# Fitting a minibinder to a PIN-like protein

The surface covered by this binder belongs to a DUF5615 family PIN-like protein from Chromatiaceae. It consists of an exposed helix, where small alanines lie among larger nonpolar and polar side chains, and neighboring strands and loops rich in arginine.

Target sequence: MKLLLDMNLSPVWVSLLGTAGWETVHWSAVGDASTSDLHIMGWAKEHGYCVVTNDLDFSAILAATRADGPSVIQIRGQDLAPDSLGQTLITVLRNHADALTDGAILTLDLRTARVRRLPLR

Starting minibinder, 70 residues: SREERRRRMRRLLERHPRVAERNGLPVTKESQLEFLEINADLIGDEPVSEDEMRDFVDGFYEEYAAEQAQ

Here is the predicted structure of the unmutated complex.
């Protein structure tokens, strides 16, 4: 699976996740910073990417559209940096790789991870 | 507490119509319920039952629909 970081996440995540073995890009290298979340999701699905985000907007769109993709990884936290959450994220992504490849939304913080298969009801 | 959970549920549901409208998407009871369920960890540390969430969504959606009728 490939990973797309939204504009809200630090580009430092690209090297961390790339070193862990995933092709990873930041949206700033793909398109305009003002691009809508719905368009970003369409691009991610077309090109085989899972979206990584720290906000609620992508989950709101998945709920409203009932789409079967792209997969979304929601990271909880305001000050999360790769040094604090990076290994947890890598472990959780490996544990749920099949679900994320098939279509899922994954929500995680330092304590827990939850997975829901797409499409939502 | 129940009061705190309801405050957090309202805060979450207020965001959903804005995101949906900005992207040209419909707002329904079902999409509101799914949005609340996906983000249930933000309501509180303990699980909230589907019945409690559905009850809150029903009341919130009635207010939303009444505002749209203006």
């Amino acid at each position: 699976m490939k990973l797309l970081l939204d504009m809200n996440l630090s580009p430092v995540w690209v090297s961390l996740l790339g070193t862990a073995g995933w092709e990873t890009v930041h949206w700033s290298a793909v398109g305009d910073a003002s691009t809508s979340d719905l368009h970003i999701m369409g691009w991610a699905k077309e090109h085989g990417y899972c979206v990584v985000t720290n906000d609620l907007d992508f989950s709101a769109i998945l709920a409203a559209t009932r789409a079967d993709g792209p997969s979304v990884i929601q990271i909880r936290g305001q000050d999360l940096a790769p040094d604090s959450l990076g290994q947890t994220l890598i472990t959780v992504l490996r544990n749920h790789a099949d679900a994320l490849t098939d279509g899922a939304i994954l929500t995680l913080d330092l304590r827990t991870a939850r997975v829901r298969r797409l499409p939502l009801r | 507490s129940r009061e705190e959970r309801r405050r957090r549920m309202r805060r979450l549901l207020e965001r959903h119509p804005r995101v949906a409208e900005r992207n040209g998407l419909p707002v329904t009871k079902e999409s509101q319920l799914e949005f609340l369920e996906i983000n249930a960890d933000l309501i509180g540390d303990e699980p909230v039952s589907e019945d409690e969430m559905r009850d809150f969504v029903d009341g919130f959606y009635e207010e939303y629909a009444a505002e749209q009728a203006q």

All structures here are computed, and each change in binding reflects how a prediction model rates the variant's interface, not a measurement.

At the start, binder helix 1 and the following loop meet the target helix between Leu56 and Thr65. Binder helix 2 lays Phe35 against that helix and extends toward target Gln74, Arg76, Arg114 and Arg116. Each trial makes one or two replacements in the current lead, the best binder so far, and they carry forward only if predicted binding improves.

## The target helix and its charged borders

Trial 1 makes Val19Tyr/Phe35Ile, and computed binding goes down sharply. Binder Val19 nestles among target Asp57, Ala60 and Ile61, whereas tyrosine keeps only Ile61. At binder position 35, isoleucine keeps target Ala60 and reaches Ala63 but gives up Leu56 and Ser59. Binder Arg15, Arg22 and Asn23 also lose contacts. Enlarging one side chain while shrinking the other probably unseats the binder, though the blame cannot be divided.

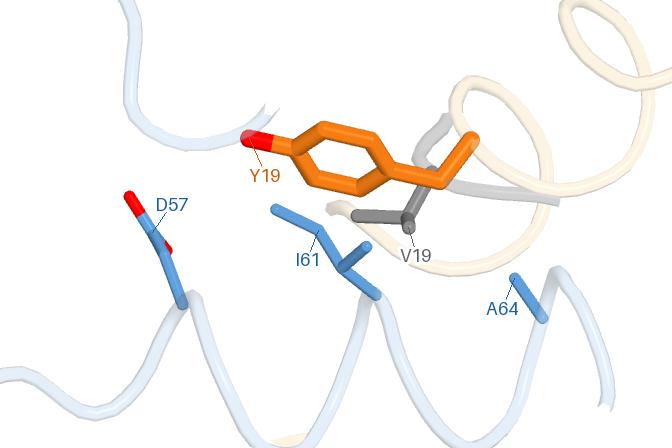
Val19Tyr near target Asp57, Ile61 and Ala64, with the old binder laid onto the new pose, the old side chain gray, the new one orange and target residues blue. In every panel, a dashed line is a polar contact in that particular model; a bond that most other predictions lack is treated as absent in the text.

In trial 2, Glu37Gln on helix 2 is predicted to be harmless. The glutamate forms a salt bridge with target Arg116, while the neutral amide only brushes Arg114 and Arg116. This charge pair seems to contribute little, as is common where water competes for both partners.

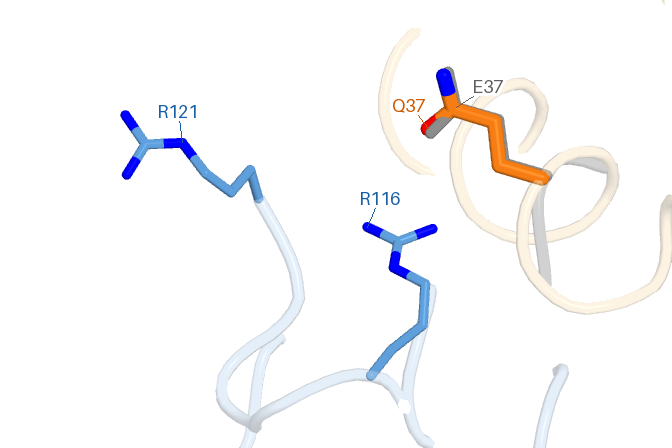
Glu37Gln beside target Arg116 and Arg121.

Trial 3, Arg15Leu on helix 1, leaves computed binding about level. Leucine preserves the contact with target Leu56 but cannot keep the salt bridge to Asp57, and binder His16 gains a hydrogen bond to the backbone of target Ala60. The arginine's hydrocarbon stem may matter more than its charge.

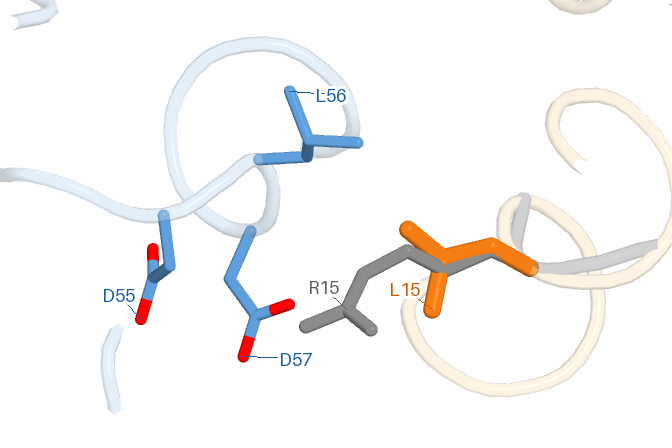
Arg15Leu beside target Asp55, Leu56 and Asp57.

## The arginine-rich flank

Trial 4 combines Glu34Ile/Ile38Asn on helix 2, with no clear change in predicted binding. Binder Ile34 gives up the salt bridge to target Arg116, retains Ala63, Leu120 and Arg121, and adds Arg66. Binder Asn38 trades target Leu120 for Ile105 and Arg116 while keeping the backbone hydrogen bond with Arg114. Both replacements could be neutral, or their effects could cancel.

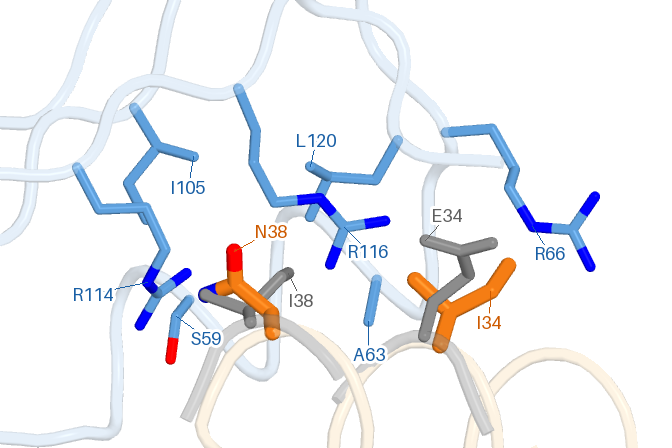
Glu34Ile/Ile38Asn among target Ala63, Arg66, Ile105, Arg114, Arg116 and Leu120.

Glu34Gln/Asp41Met, in trial 5, is predicted to be harmless. Glutamine stays against target Leu120 and Arg121 but loses Ala63 and the Arg116 salt bridge. Methionine exchanges salt bridges with target Arg76 and Arg114 for contact with Thr107, Asp109 and Thr112. Binder Ile38 and Asn39 also lose their hydrogen bonds to target Arg114 and Arg76, respectively. The new packing may offset these polar losses.

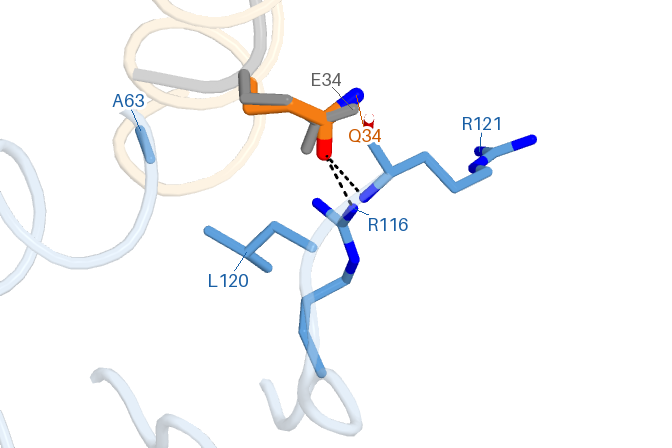
Glu34Gln near target Ala63, Arg116, Leu120 and Arg121.

Trial 6 places Glu50Ile in helix 3, and computed binding holds steady. The glutamate only grazes target Arg121 and the isoleucine finds no lasting partner, so there is apparently little to gain or lose.

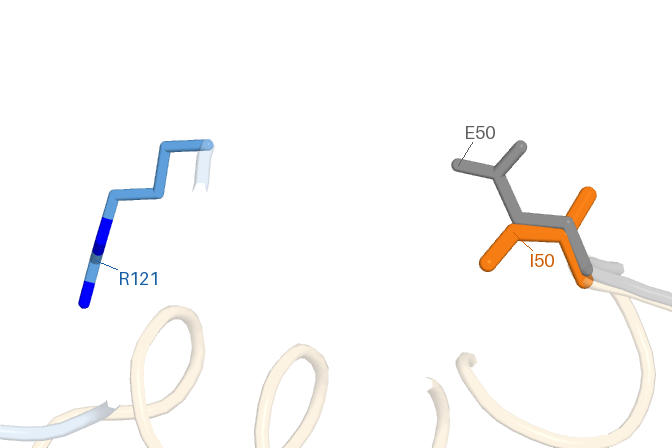
Glu50Ile with target Arg121.

## Binder helix 1 and its loop

With Arg22Leu/Leu25Lys, trial 7 is predicted to bind much worse. Binder Arg22 forms a salt bridge with target Asp57, but leucine there makes no stable contact. In the loop, binder Leu25 covers target Ile61, Ala64 and Thr65, while lysine touches only Thr65. The lost charge pair, the lost nonpolar cover or both could be responsible.

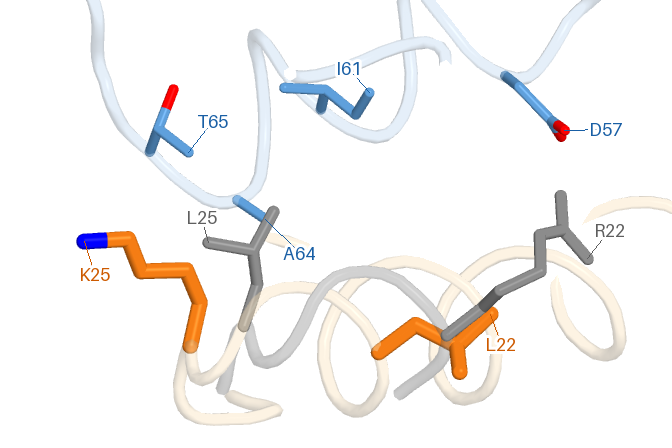
Arg22Leu/Leu25Lys along target Asp57, Ile61, Ala64 and Thr65.

Trial 8 makes His16Tyr/Leu25Glu and is predicted to bind about as well as the current lead, still the starting design. Tyrosine extends the histidine's contact with target Ala60 to include Ala64. Glutamate lets go of target Ile61, while binder Val19 loses target Asp57 and binder Phe35 loses target Leu56. A charge at position 25 is thus tolerable in this pairing, perhaps because the larger ring compensates.

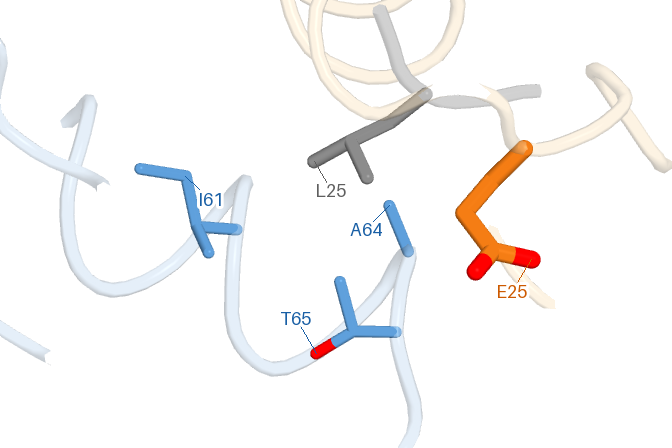
Leu25Glu beside target Ile61, Ala64 and Thr65.

In trial 9, His16Phe is predicted to improve binding, and the variant becomes the current lead. Where histidine meets only target Ala60, phenylalanine spans Ala60 and Ala64, and binder Asn23 now touches target Ile61. These alanines lie one helical turn apart, forming a low, nonpolar patch that plausibly suits a flat hydrophobic ring better than a polar one.

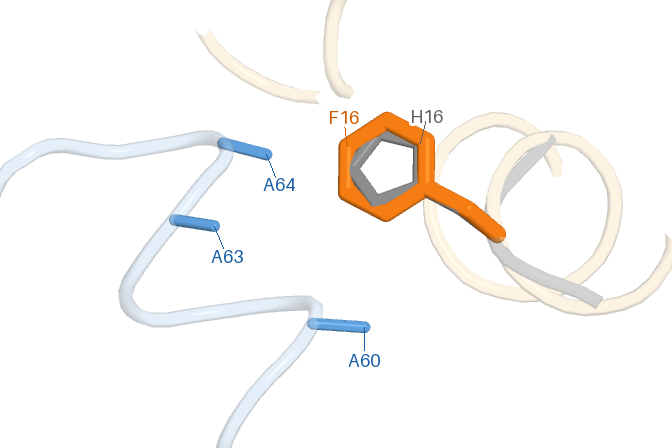
His16Phe over target Ala60, Ala63 and Ala64.

## Along binder helix 2

Trial 10 adds Ile38Val/Ala40Leu, and computed binding scarcely moves. Valine keeps the contact with target Ile105 that isoleucine makes in the current lead, retains the backbone hydrogen bond with Arg114 and adds Leu120. Binder position 40 only skims target Arg114 with either side chain. Elsewhere, binder Glu37 gains a salt bridge to target Arg116, and binder Arg15 leaves target Leu56.

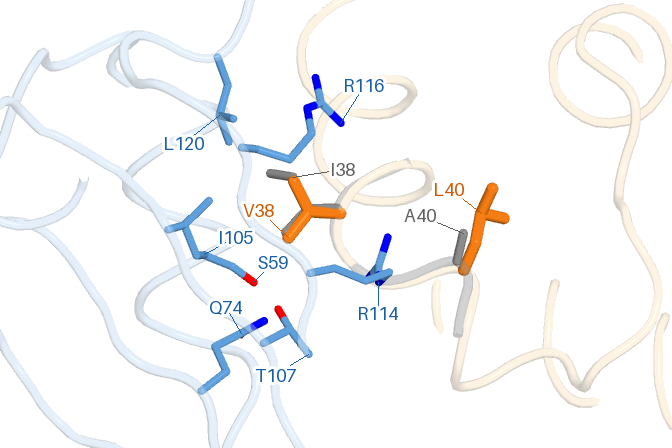
Ile38Val/Ala40Leu near target Ile105, Arg114, Arg116 and Leu120.

Phe35Gln, the replacement in trial 11, is predicted to impair binding severely. The ring rests against target Leu56, Ser59 and Ala60, whereas glutamine meets Ala60 and Ala63. Binder Asn39 loses its hydrogen bonds to target Ser59 and Gln74, and binder Ile38 loses target Ile105. New contacts, including salt bridges from binder Arg15 and Glu37, do not make up the difference. The ring probably both buries nonpolar surface and positions its neighbors.

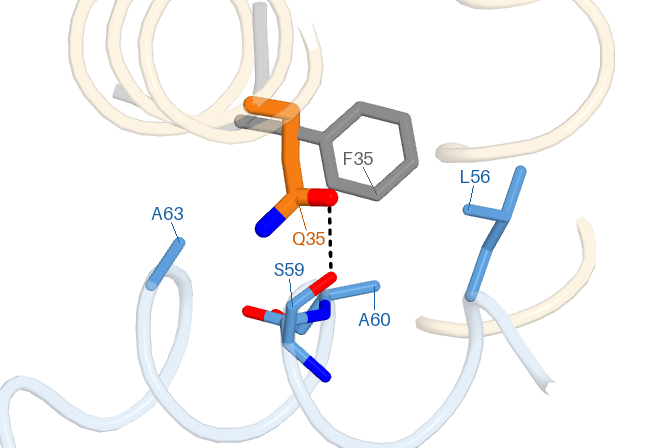
Phe35Gln against target Leu56, Ser59, Ala60 and Ala63.

Trial 12 makes Glu34Ile/Ala40Ser, and computed binding goes up, so both join Phe16 in the current lead. Isoleucine surrenders the salt bridge to target Arg116 but adds Ala63 and Arg66 to its contacts with Leu120 and Arg121. Serine, like alanine, hardly reaches target Arg114, and binder Ile38 shifts from target Ile105 to Ser59.

The contacts suggest that Ile34 benefits from a nonpolar niche formed partly by arginine stems. No trial isolates it, however, and it brings no net predicted gain in trial 4, with a different partner replacement and His16 still present.

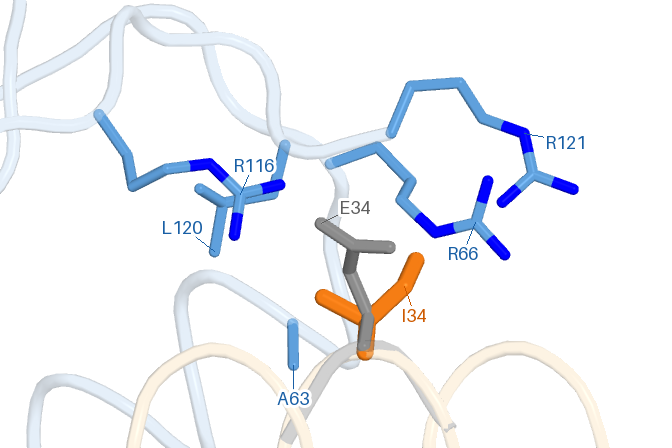
Glu34Ile among target Ala63, Arg66, Arg116, Leu120 and Arg121.

## The contact face of helix 1

Trial 13, Glu4Met/Asn23Tyr, is predicted to be harmless. Binder position 4 has no stable target contact before or after. Tyrosine keeps the asparagine's contacts with target Leu38 and Ile61, adds Ser36, and hydrogen bonds to the backbone of Asp37 instead of Leu38. Binder Arg15 gains a salt bridge to target Asp55, but binder Ile38 loses its backbone hydrogen bond and binder Asp41 approaches the like-charged target Asp109. Gains and losses may balance.

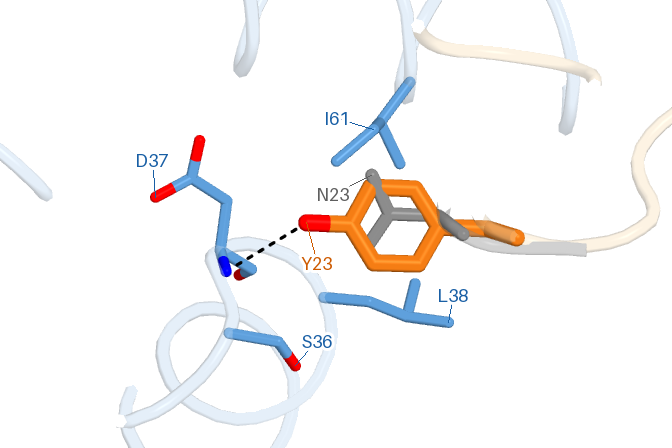
Asn23Tyr beside target Ser36, Asp37, Leu38 and Ile61.

In trial 14, Phe16Trp is predicted to be very harmful. Tryptophan still covers target Ala60 and Ala64 and adds Ala63, while binder Ser31 reaches target Ala64. However, binder Val19 loses target Ala60 and binder Leu25 loses target Thr65. The double ring may be too bulky, gaining contact by displacing its neighbors.

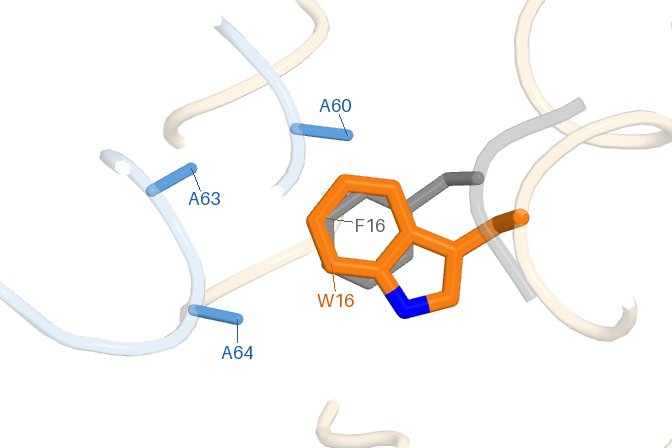
Phe16Trp over target Ala60, Ala63 and Ala64.

## Around the end of the target helix

Trial 15 pairs Glu37Gln/Glu62Ala, leaving predicted binding essentially unchanged. In the current lead, binder Glu37 only brushes target Arg114 and Arg116; glutamine does likewise and also grazes Arg121. Binder position 62, on helix 3, has no persistent target contact either way.

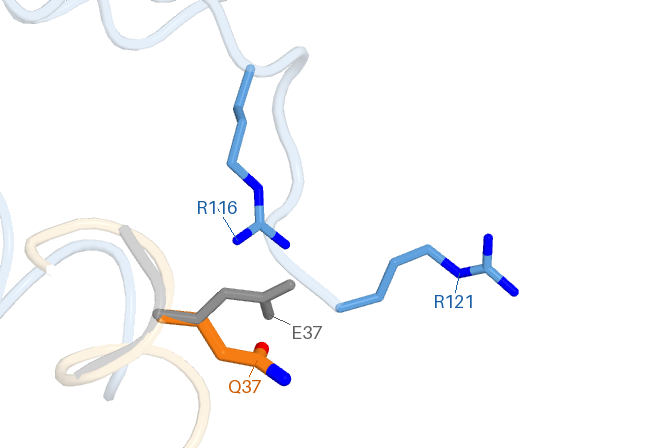
Glu37Gln near target Arg116 and Arg121.

With Leu25Phe/Ile34Asp, trial 16 is predicted to bind worse. Phenylalanine swaps target Ile61 for Leu38. Aspartate forms a salt bridge with target Arg121 but abandons Ala63 and Arg66. Binder Glu30 and Arg15 also gain salt bridges, while binder Asn23 loses its hydrogen bond and binder Val19 loses target Asp57. The added charge pairs seem not to repay the disturbed packing, although either replacement could cause the decline.

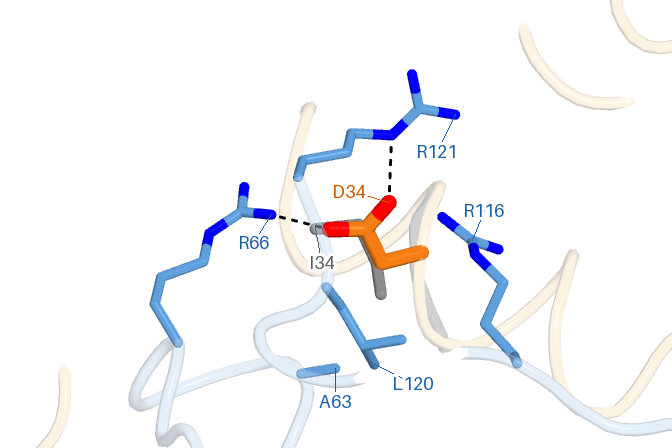
Ile34Asp among target Ala63, Arg66, Arg116, Leu120 and Arg121.

## The whole interface

The best design overall comes from trial 12. It carries His16Phe/Glu34Ile/Ala40Ser and is predicted to bind much better than the start, with a confidently modelled interface.

Final sequence: SREERRRRMRRLLERFPRVAERNGLPVTKESQLIFLEINSDLIGDEPVSEDEMRDFVDGFYEEYAAEQAQ

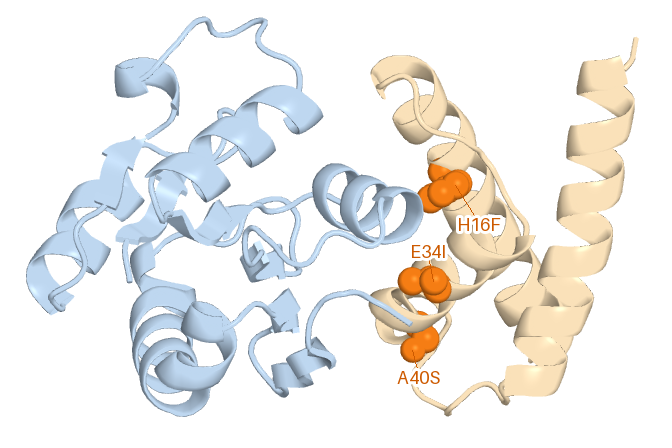
The final complex, with the target pale blue, the binder pale orange and side chains that differ from the start as orange spheres.

The predictions favor nonpolar side chains sized to fit the target helix. The clearest cases are binder Phe16, over target Ala60 and Ala64, and binder Phe35, against target Leu56, Ser59 and Ala60. Paired replacements give less direct support to isoleucine at binder position 34, compact valine at 19, leucine at 25, and arginine at 22 facing target Asp57.

Beside this core, binder Asn39 hydrogen bonds to target Ser59, Gln74 and Arg76, and binder Leu42 leans on target Leu56 and Arg76, though neither is tested by replacement. Binder positions 15, 23, 37, 38, 40 and 41 appear more tolerant, and several of their salt bridges can go with little net predicted cost.

The predictions argue against tryptophan at binder position 16 and glutamine at 35, and more tentatively against a bulky residue at 19, aspartate at 34, or losing Arg22 and Leu25 together. On this surface, they favor a snug hydrophobic fit that leaves neighboring contacts intact over extra bulk or additional salt bridges.